The target is a bacterial isopentenyl-diphosphate Delta-isomerase, an enzyme of isoprenoid synthesis. The site centers on a beta strand, with neighboring loops and helices.

Target sequence: MDEMLILVDKYDNPIGSAGKMDVHQKGMLHRAFSIFVFDKKGNLLLQKRAATKYHSAGLWTNSCCGHPRVGESLDTAAHRRLGEEMGFDCPLKKVLSFIYHATLPNTLIEYDHVFIGQFDKEPIINSDEVSDYKWVNPLKLRGLINKAPGEYTVWFREIINGLSNQDIKDWQRQL

Starting minibinder, 65 residues: MIKVEFEISPDGRYYAHLIKILDEGRRVEVVFPLELKNKEELNLLKSMSNDDVWEYAKEKEKIPF

A model of the two together, with the target as the first chain:
Amino acid sequence: MDEMLILVDKYDNPIGSAGKMDVHQKGMLHRAFSIFVFDKKGNLLLQKRAATKYHSAGLWTNSCCGHPRVGESLDTAAHRRLGEEMGFDCPLKKVLSFIYHATLPNTLIEYDHVFIGQFDKEPIINSDEVSDYKWVNPLKLRGLINKAPGEYTVWFREIINGLSNQDIKDWQRQL
Amino acid sequence: MIKVEFEISPDGRYYAHLIKILDEGRRVEVVFPLELKNKEELNLLKSMSNDDVWEYAKEKEKIPF
Repeated sequence: MDEMLILVDKYDNPIGSAGKMDVHQKGMLHRAFSIFVFDKKGNLLLQKRAATKYHSAGLWTNSCCGHPRVGESLDTAAHRRLGEEMGFDCPLKKVLSFIYHATLPNTLIEYDHVFIGQFDKEPIINSDEVSDYKWVNPLKLRGLINKAPGEYTVWFREIINGLSNQDIKDWQRQL
Repeated sequence: MIKVEFEISPDGRYYAHLIKILDEGRRVEVVFPLELKNKEELNLLKSMSNDDVWEYAKEKEKIPF
């Protein structure tokens, strides 16, 4: 069953819908979200994408990503996918949006909305979507990524490398 | 490499789209849409270099990069 995604223009106005496979095969800009979850110690929760994922299978990335369904708000979708992939929920706050455009090896063109949250217990991952998880000190993460960049998704590497230590602390302060 | 493109949306909103090309071989880029207050702000930013627009956006929106 092909999931229907919300197509948007570059101003995040809804302009239609299309099936997930068509969206990625034809390179259609669509609405998406990314979630970064921290614990009380300030560690960031990473997930390892399952081997069956369409994009970046088997790579480490932020806590959760997904798409709102047609008729579903971003907030509702973010909470739904967090529960489905990682087995928990928490309050979420939107901190950033941007358009991510990558056409190789697989097309990914998304209007991404970034949320942060806090959770102090261990997730219960859905092994159909997520193969592993870990808590990492985000202030050391840039170094870890630079030593082994091929183990992380491109979007995650670029977000982390673009964040200063102060940017990360500012996000954590909002929680 | 960074680029800035200025646009007016179909419903009349002003934007600066800040583009950072991450990997030209894989065609990977990130675009930060910056909604501008009015035409005066648009014209101000159009008079700036790309680097200065980027610094303006970092101060205004706390964007990374």

None of these binders has been made or assayed, so all structures and outcomes are predictions. Each variant is built on and compared with the baseline, the best design so far, and its swaps carry forward only if it ranks higher.

Phe32Val and Ile63Leu change a binder ring resting on target Leu96 and Phe98 and a loop residue with no lasting contact. The variant ranks about level with the start. Val32 only grazes target Phe98, and Leu63 target Asp167, but new contacts, including binder Phe65 against Phe98, may compensate.

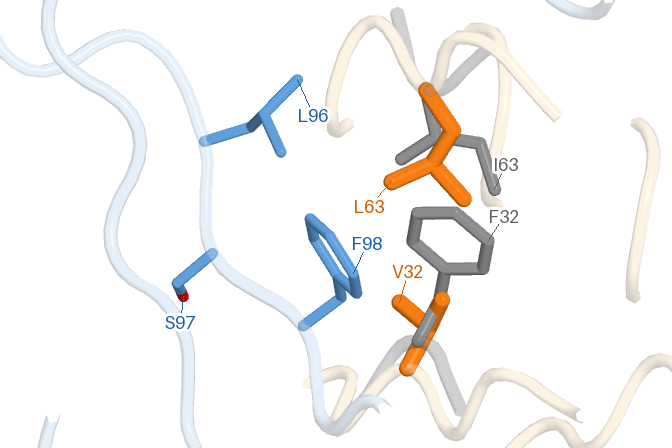
Phe32Val and Ile63Leu, with old side chains gray, new ones orange, and target Leu96, Ser97 and Phe98 blue. These views use one predicted model apiece and draw its polar contacts as dashes; a bond that most other predictions lack is treated as absent in the text.

Glu7Pro replaces a first-strand residue that forms a salt bridge with target Lys10 and a hydrogen bond with target Tyr11. The swap is predicted to impair binding. Proline hardly reaches either, and probably costs both the polar bonds and some strand regularity.

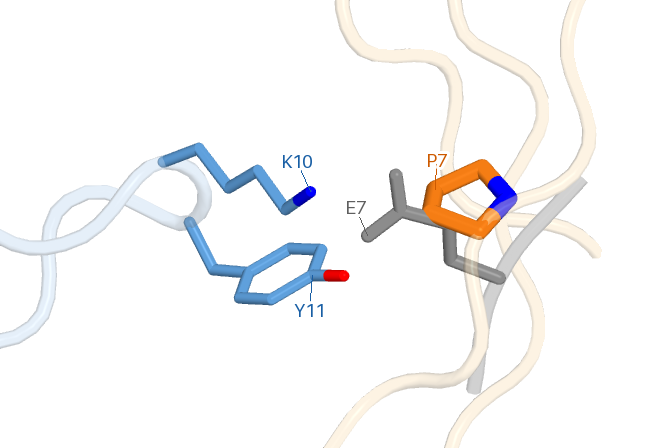
Glu7Pro beside target Lys10 and Tyr11.

Val31Pro alters a third-strand residue whose backbone pairs with target Ile99, while Glu59Tyr and Glu61Gln alter helix positions without steady contacts. This variant ranks far lower, with no reliable placement on the target. Proline lacks the amide hydrogen used in strand pairing, which makes it the likeliest cause, though it is not tried alone.

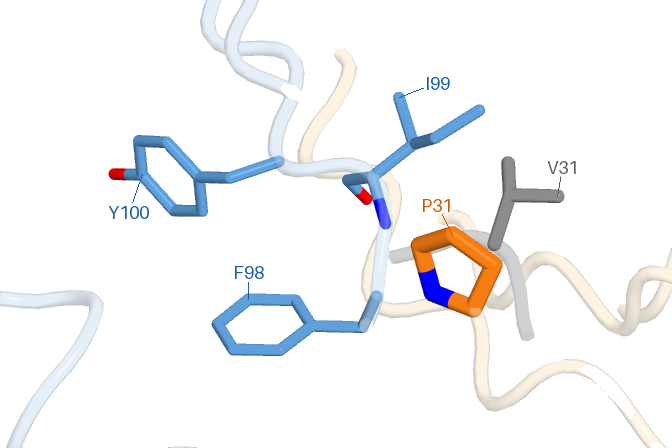
Val31Pro beside target Phe98, Ile99 and Tyr100.

Pro10Leu changes a binder loop residue lying against target Tyr11. It is computed to be strongly unfavorable. No dependable bound arrangement emerges, perhaps because proline's rigidity shapes the turn that meets the tyrosine.

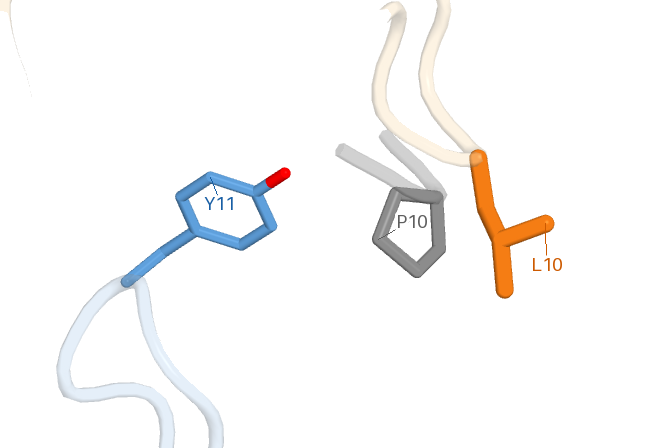
Pro10Leu beside target Tyr11.

Ser9Tyr and Arg13Val flank that turn, where the serine touches target Tyr11 and the arginine hydrogen-bonds to target Asn13. Together they rank far lower. The binder's position becomes uncertain; crowding by the new tyrosine is plausible, but the two effects cannot be separated.

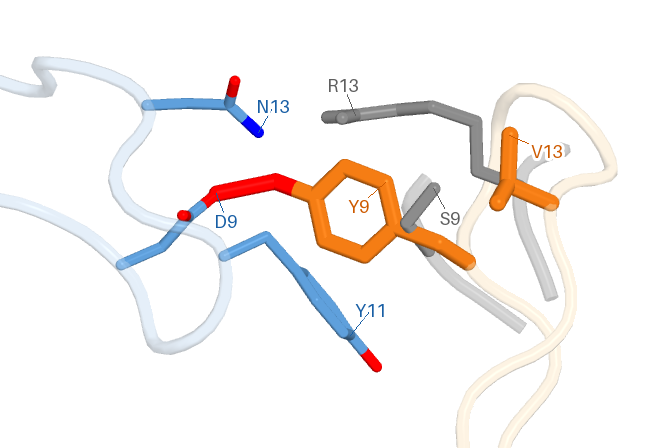
Ser9Tyr and Arg13Val near target Asp9, Tyr11 and Asn13.

Arg26Leu changes a binder loop residue with no stable partner on the target. The swap is predicted to improve binding and enters the baseline. Leu26 lies against target Leu104 and makes a backbone hydrogen bond with it, while binder Arg27 settles on target Thr103. A nonpolar side chain probably suits this patch and helps extend the strand pairing.

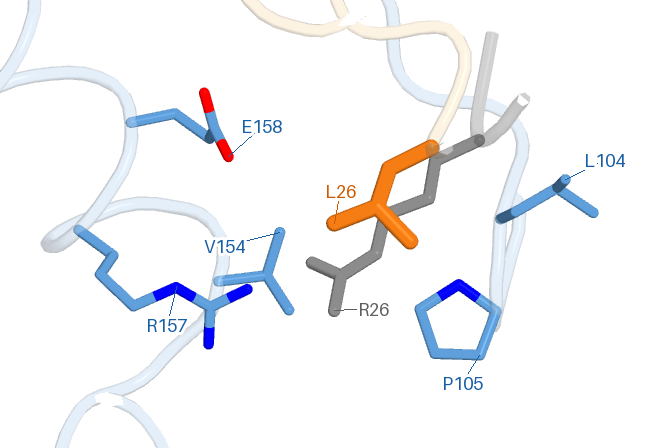
Arg26Leu near target Leu104, Val154 and Glu158, with the old binder overlaid on the new pose.

Glu7Met, Arg13Gln and Phe65Ala replace the binder's link to target Lys10 and Tyr11, a faint contact with target Asn13, and a terminal ring on target Ile159, Gly162 and Leu163. The combination is computed to be highly unfavorable. It has no trustworthy pose, possibly because two separate anchors weaken at once.

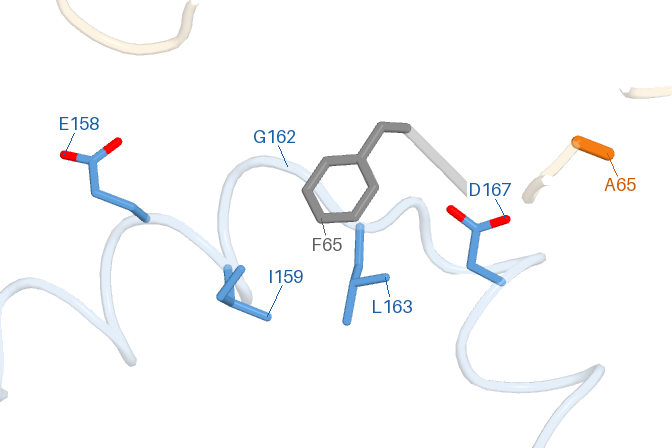
Phe65Ala near target Ile159, Gly162 and Leu163, with the variant overlaid on the earlier pose.

Leu26Thr and Pro64Leu change the leucine on target Leu104 and a tail proline on target Leu96, Leu163 and Asp167. The pair ranks lower. Thr26 merely brushes target Thr103 and Leu104, and binder Arg27 loses its backbone bond to Thr103, whereas Leu64 keeps nonpolar contacts and reaches target Trp171. The loosened loop seems the likelier cost, although the tail swap may contribute.

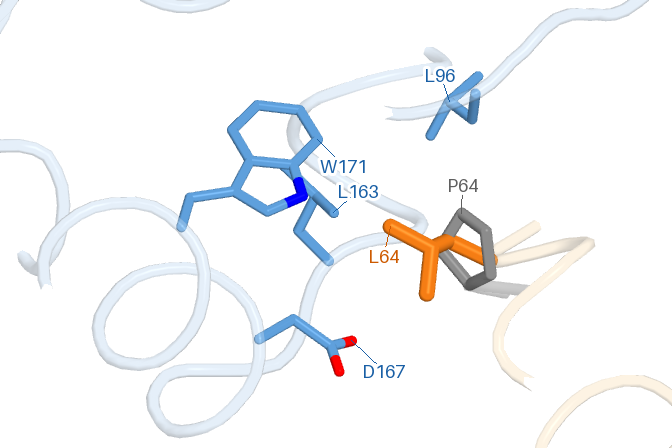
Pro64Leu among target Leu96, Leu163, Asp167 and Trp171.

Glu7Ile and Phe32Trp replace the partner of target Lys10 and Tyr11 and the ring on target Leu96 and Phe98. They are predicted to impair binding severely. The binder finds no convincing placement, which could reflect lost polar bonds, an oversized ring, or both.

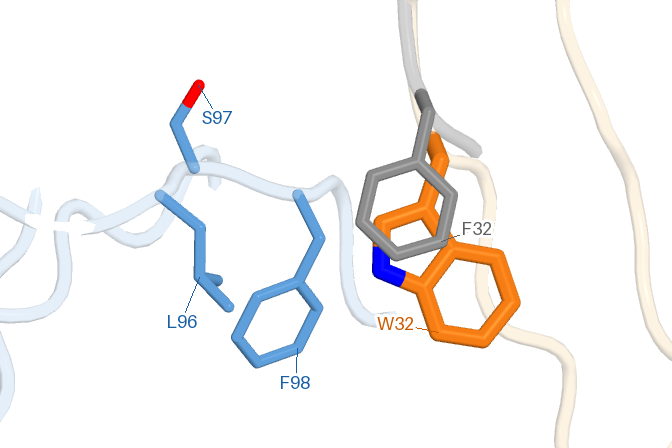
Phe32Trp beside target Leu96, Ser97 and Phe98.

Glu7Asn and Arg13Lys change the same salt-bridging glutamate and the arginine that grazes target Asn13. The variant ranks higher, and both swaps carry forward. Asn7 hydrogen-bonds to target Lys10 and touches Tyr11, while Lys13 has no steady contact. New hydrogen bonds join the binder's Ile8 backbone to Tyr11 and binder His17 to the Lys10 backbone, suggesting that a close polar fit can replace the salt bridge.

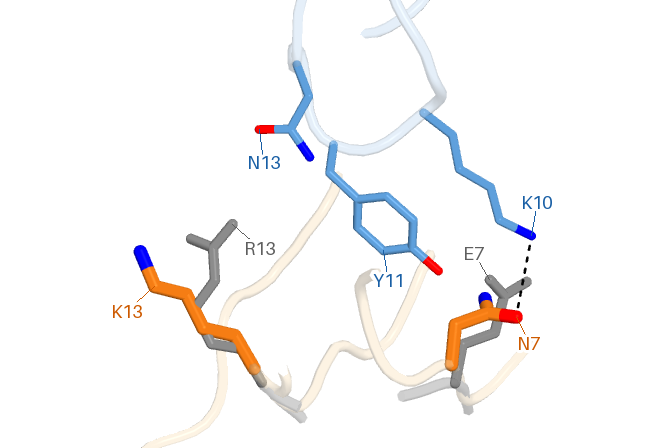
Glu7Asn and Arg13Lys near target Lys10, Tyr11 and Asn13.

His17Ile, Leu22Tyr and Arg27Glu alter residues touching, respectively, target Lys10 and Tyr11, Glu158, and Thr103 and Leu104. The result ranks far lower. Tyr22 still meets Glu158, but Ile17 and Glu27 make only glancing contacts, and binder Asn7 loses its hold. Disruption at both target loops probably explains the drop.

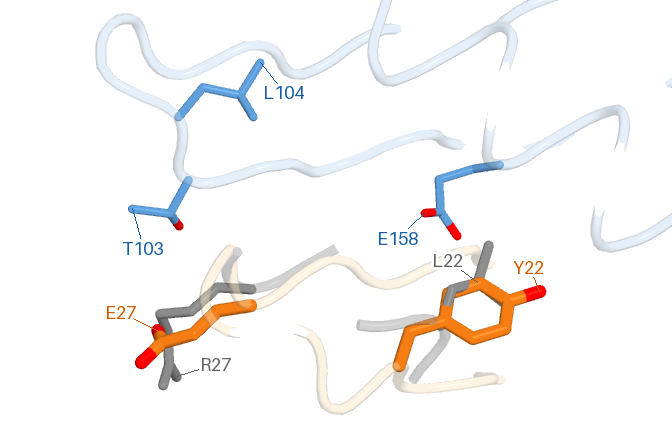
Arg27Glu and Leu22Tyr near target Thr103, Leu104 and Glu158.

Val31Ile enlarges the residue paired with target Ile99, and Glu61Asp shortens a helix residue with no regular target contact. This is computed to be unfavorable. Ile31 keeps the pairing, while binder Ile8 and Leu26 lose contacts with target Tyr11 and Val154, respectively. The swapped residues' own contacts offer no explanation.

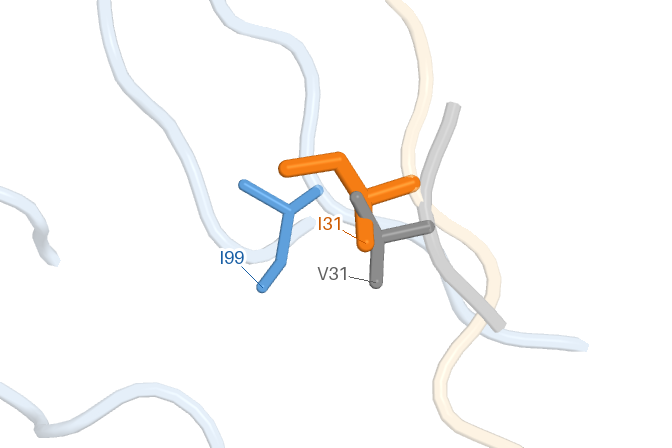
Val31Ile beside target Ile99.

Tyr15Thr, Lys62Gln and Phe65Arg replace a ring on target Tyr11, a lysine bridging to target Asp170, and the ring on target Ile159 and Gly162. The set is predicted to impair binding. Thr15 still touches Tyr11, Gln62 skims target Leu96, and Arg65 forms salt bridges with target Asp167 and Asp170. These apparently do not repay the lost tail packing and binder Asn7's lost grip on target Lys10.

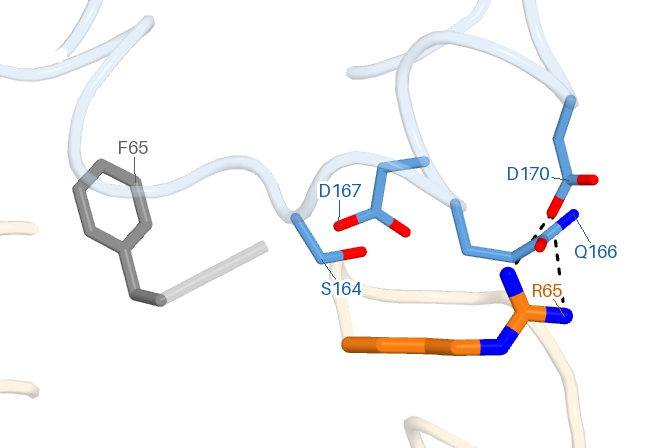
Phe65Arg near target Asp167 and Asp170, with the old binder overlaid on the new pose.

Tyr15Val alone replaces the second-strand ring on target Tyr11. The ranking is essentially unchanged. Valine keeps that contact, so an aromatic side chain seems dispensable here.

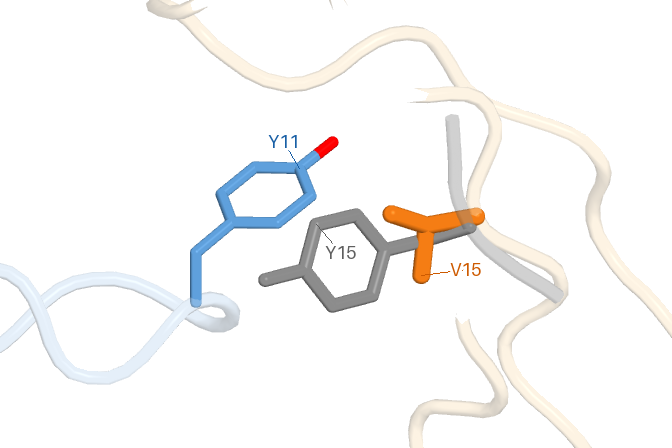
Tyr15Val beside target Tyr11.

Gly25Glu, Arg27Gly and Leu36Ala change a loop residue grazing target Leu104, a strand residue on target Thr103 and Leu104, and a loop residue without steady contact. The variant is computed to be favorable and becomes the baseline. Glu25 and Ala36 add no contacts. Gly27 keeps the backbone bond to Thr103, binder Leu26 gains one, and binder Phe65 reaches target Phe98. Better backbone pairing may be responsible, but no single swap can be credited.

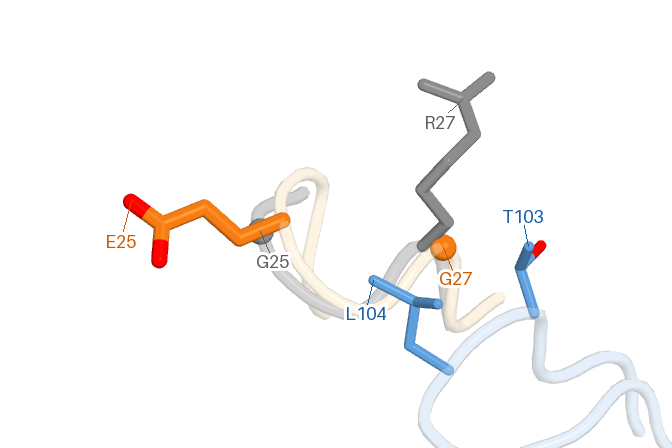
Arg27Gly and Gly25Glu beside target Thr103 and Leu104.

Val30Ile and Val31Ile enlarge residues on target Phe98 and Ile99, while Leu44Met changes a helix position off the interface. Predicted binding stays about the same. Both isoleucines keep the valines' contacts, suggesting room for extra bulk but little reward.

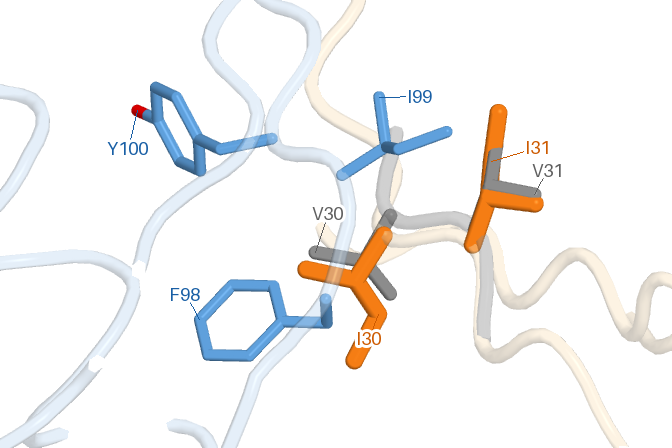
Val31Ile and Val30Ile along target Phe98, Ile99 and Tyr100.

Val30Ile and Val31Ile, again at target Phe98 and Ile99, now accompany Glu61Asp, which lies off the interface. This variant ranks lower. Ile30 also reaches target Glu158, binder Val28 loses that contact, and binder Phe65 loses its backbone bond to target Gly162. Both variants carrying Asp61 rank lower, so aspartate's poor helix-forming tendency is a suspect, though the swap is never isolated.

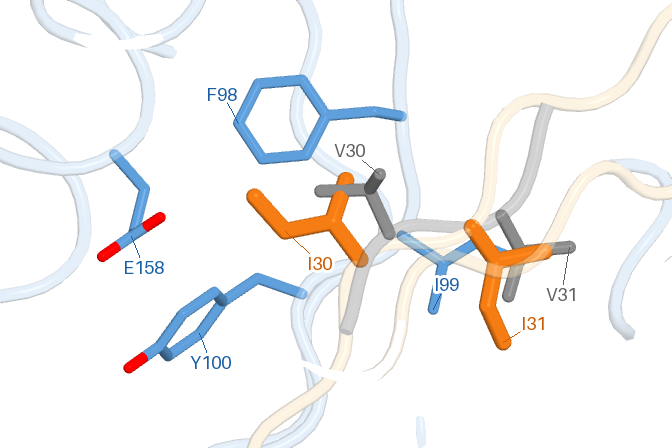
Val30Ile and Val31Ile near target Phe98, Ile99, Tyr100 and Glu158.

The best design carries Glu7Asn, Arg13Lys, Gly25Glu, Arg26Leu, Arg27Gly and Leu36Ala. It ranks far higher than the start, and its interface is predicted with confidence.

Final sequence: MIKVEFNISPDGKYYAHLIKILDEELGVEVVFPLEAKNKEELNLLKSMSNDDVWEYAKEKEKIPF

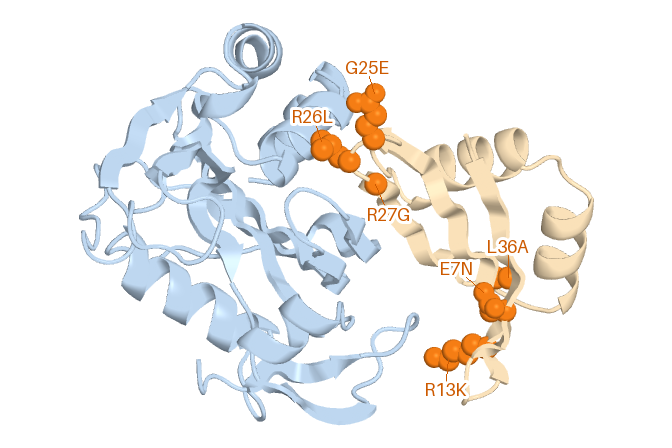
The final complex, with the target pale blue, the binder pale orange, and side chains that differ from the start as orange spheres.

The predictions favor a binder whose backbone at positions 26, 27, 29 and 31 pairs with target Leu104, Thr103, His101 and Ile99. Leucine at 26, against target Leu104 and Val154, is the one gain traced to a single swap, and position 27 needs no side chain. Moderate nonpolar residues at 28 and 30 to 32 cover target Phe98, Ile99 and Tyr100. At target Lys10 and Tyr11, the favored binder has hydrogen-bonding Asn7 and His17, a small Ser9 and a rigid Pro10, with tyrosine or valine at 15. In the binder's tail, Pro64 and aromatic Phe65 cover the nonpolar surface around target Leu96, Ile159 and Leu163.

The predictions argue against proline at binder position 7 and leucine at 10. Less certainly, because they come from combined swaps, they also disfavor proline at 31, bulky rings at 9 or tryptophan at 32, nonpolar residues at 7 or 17, threonine at 26, aspartate at 61, and giving up the ring at 65.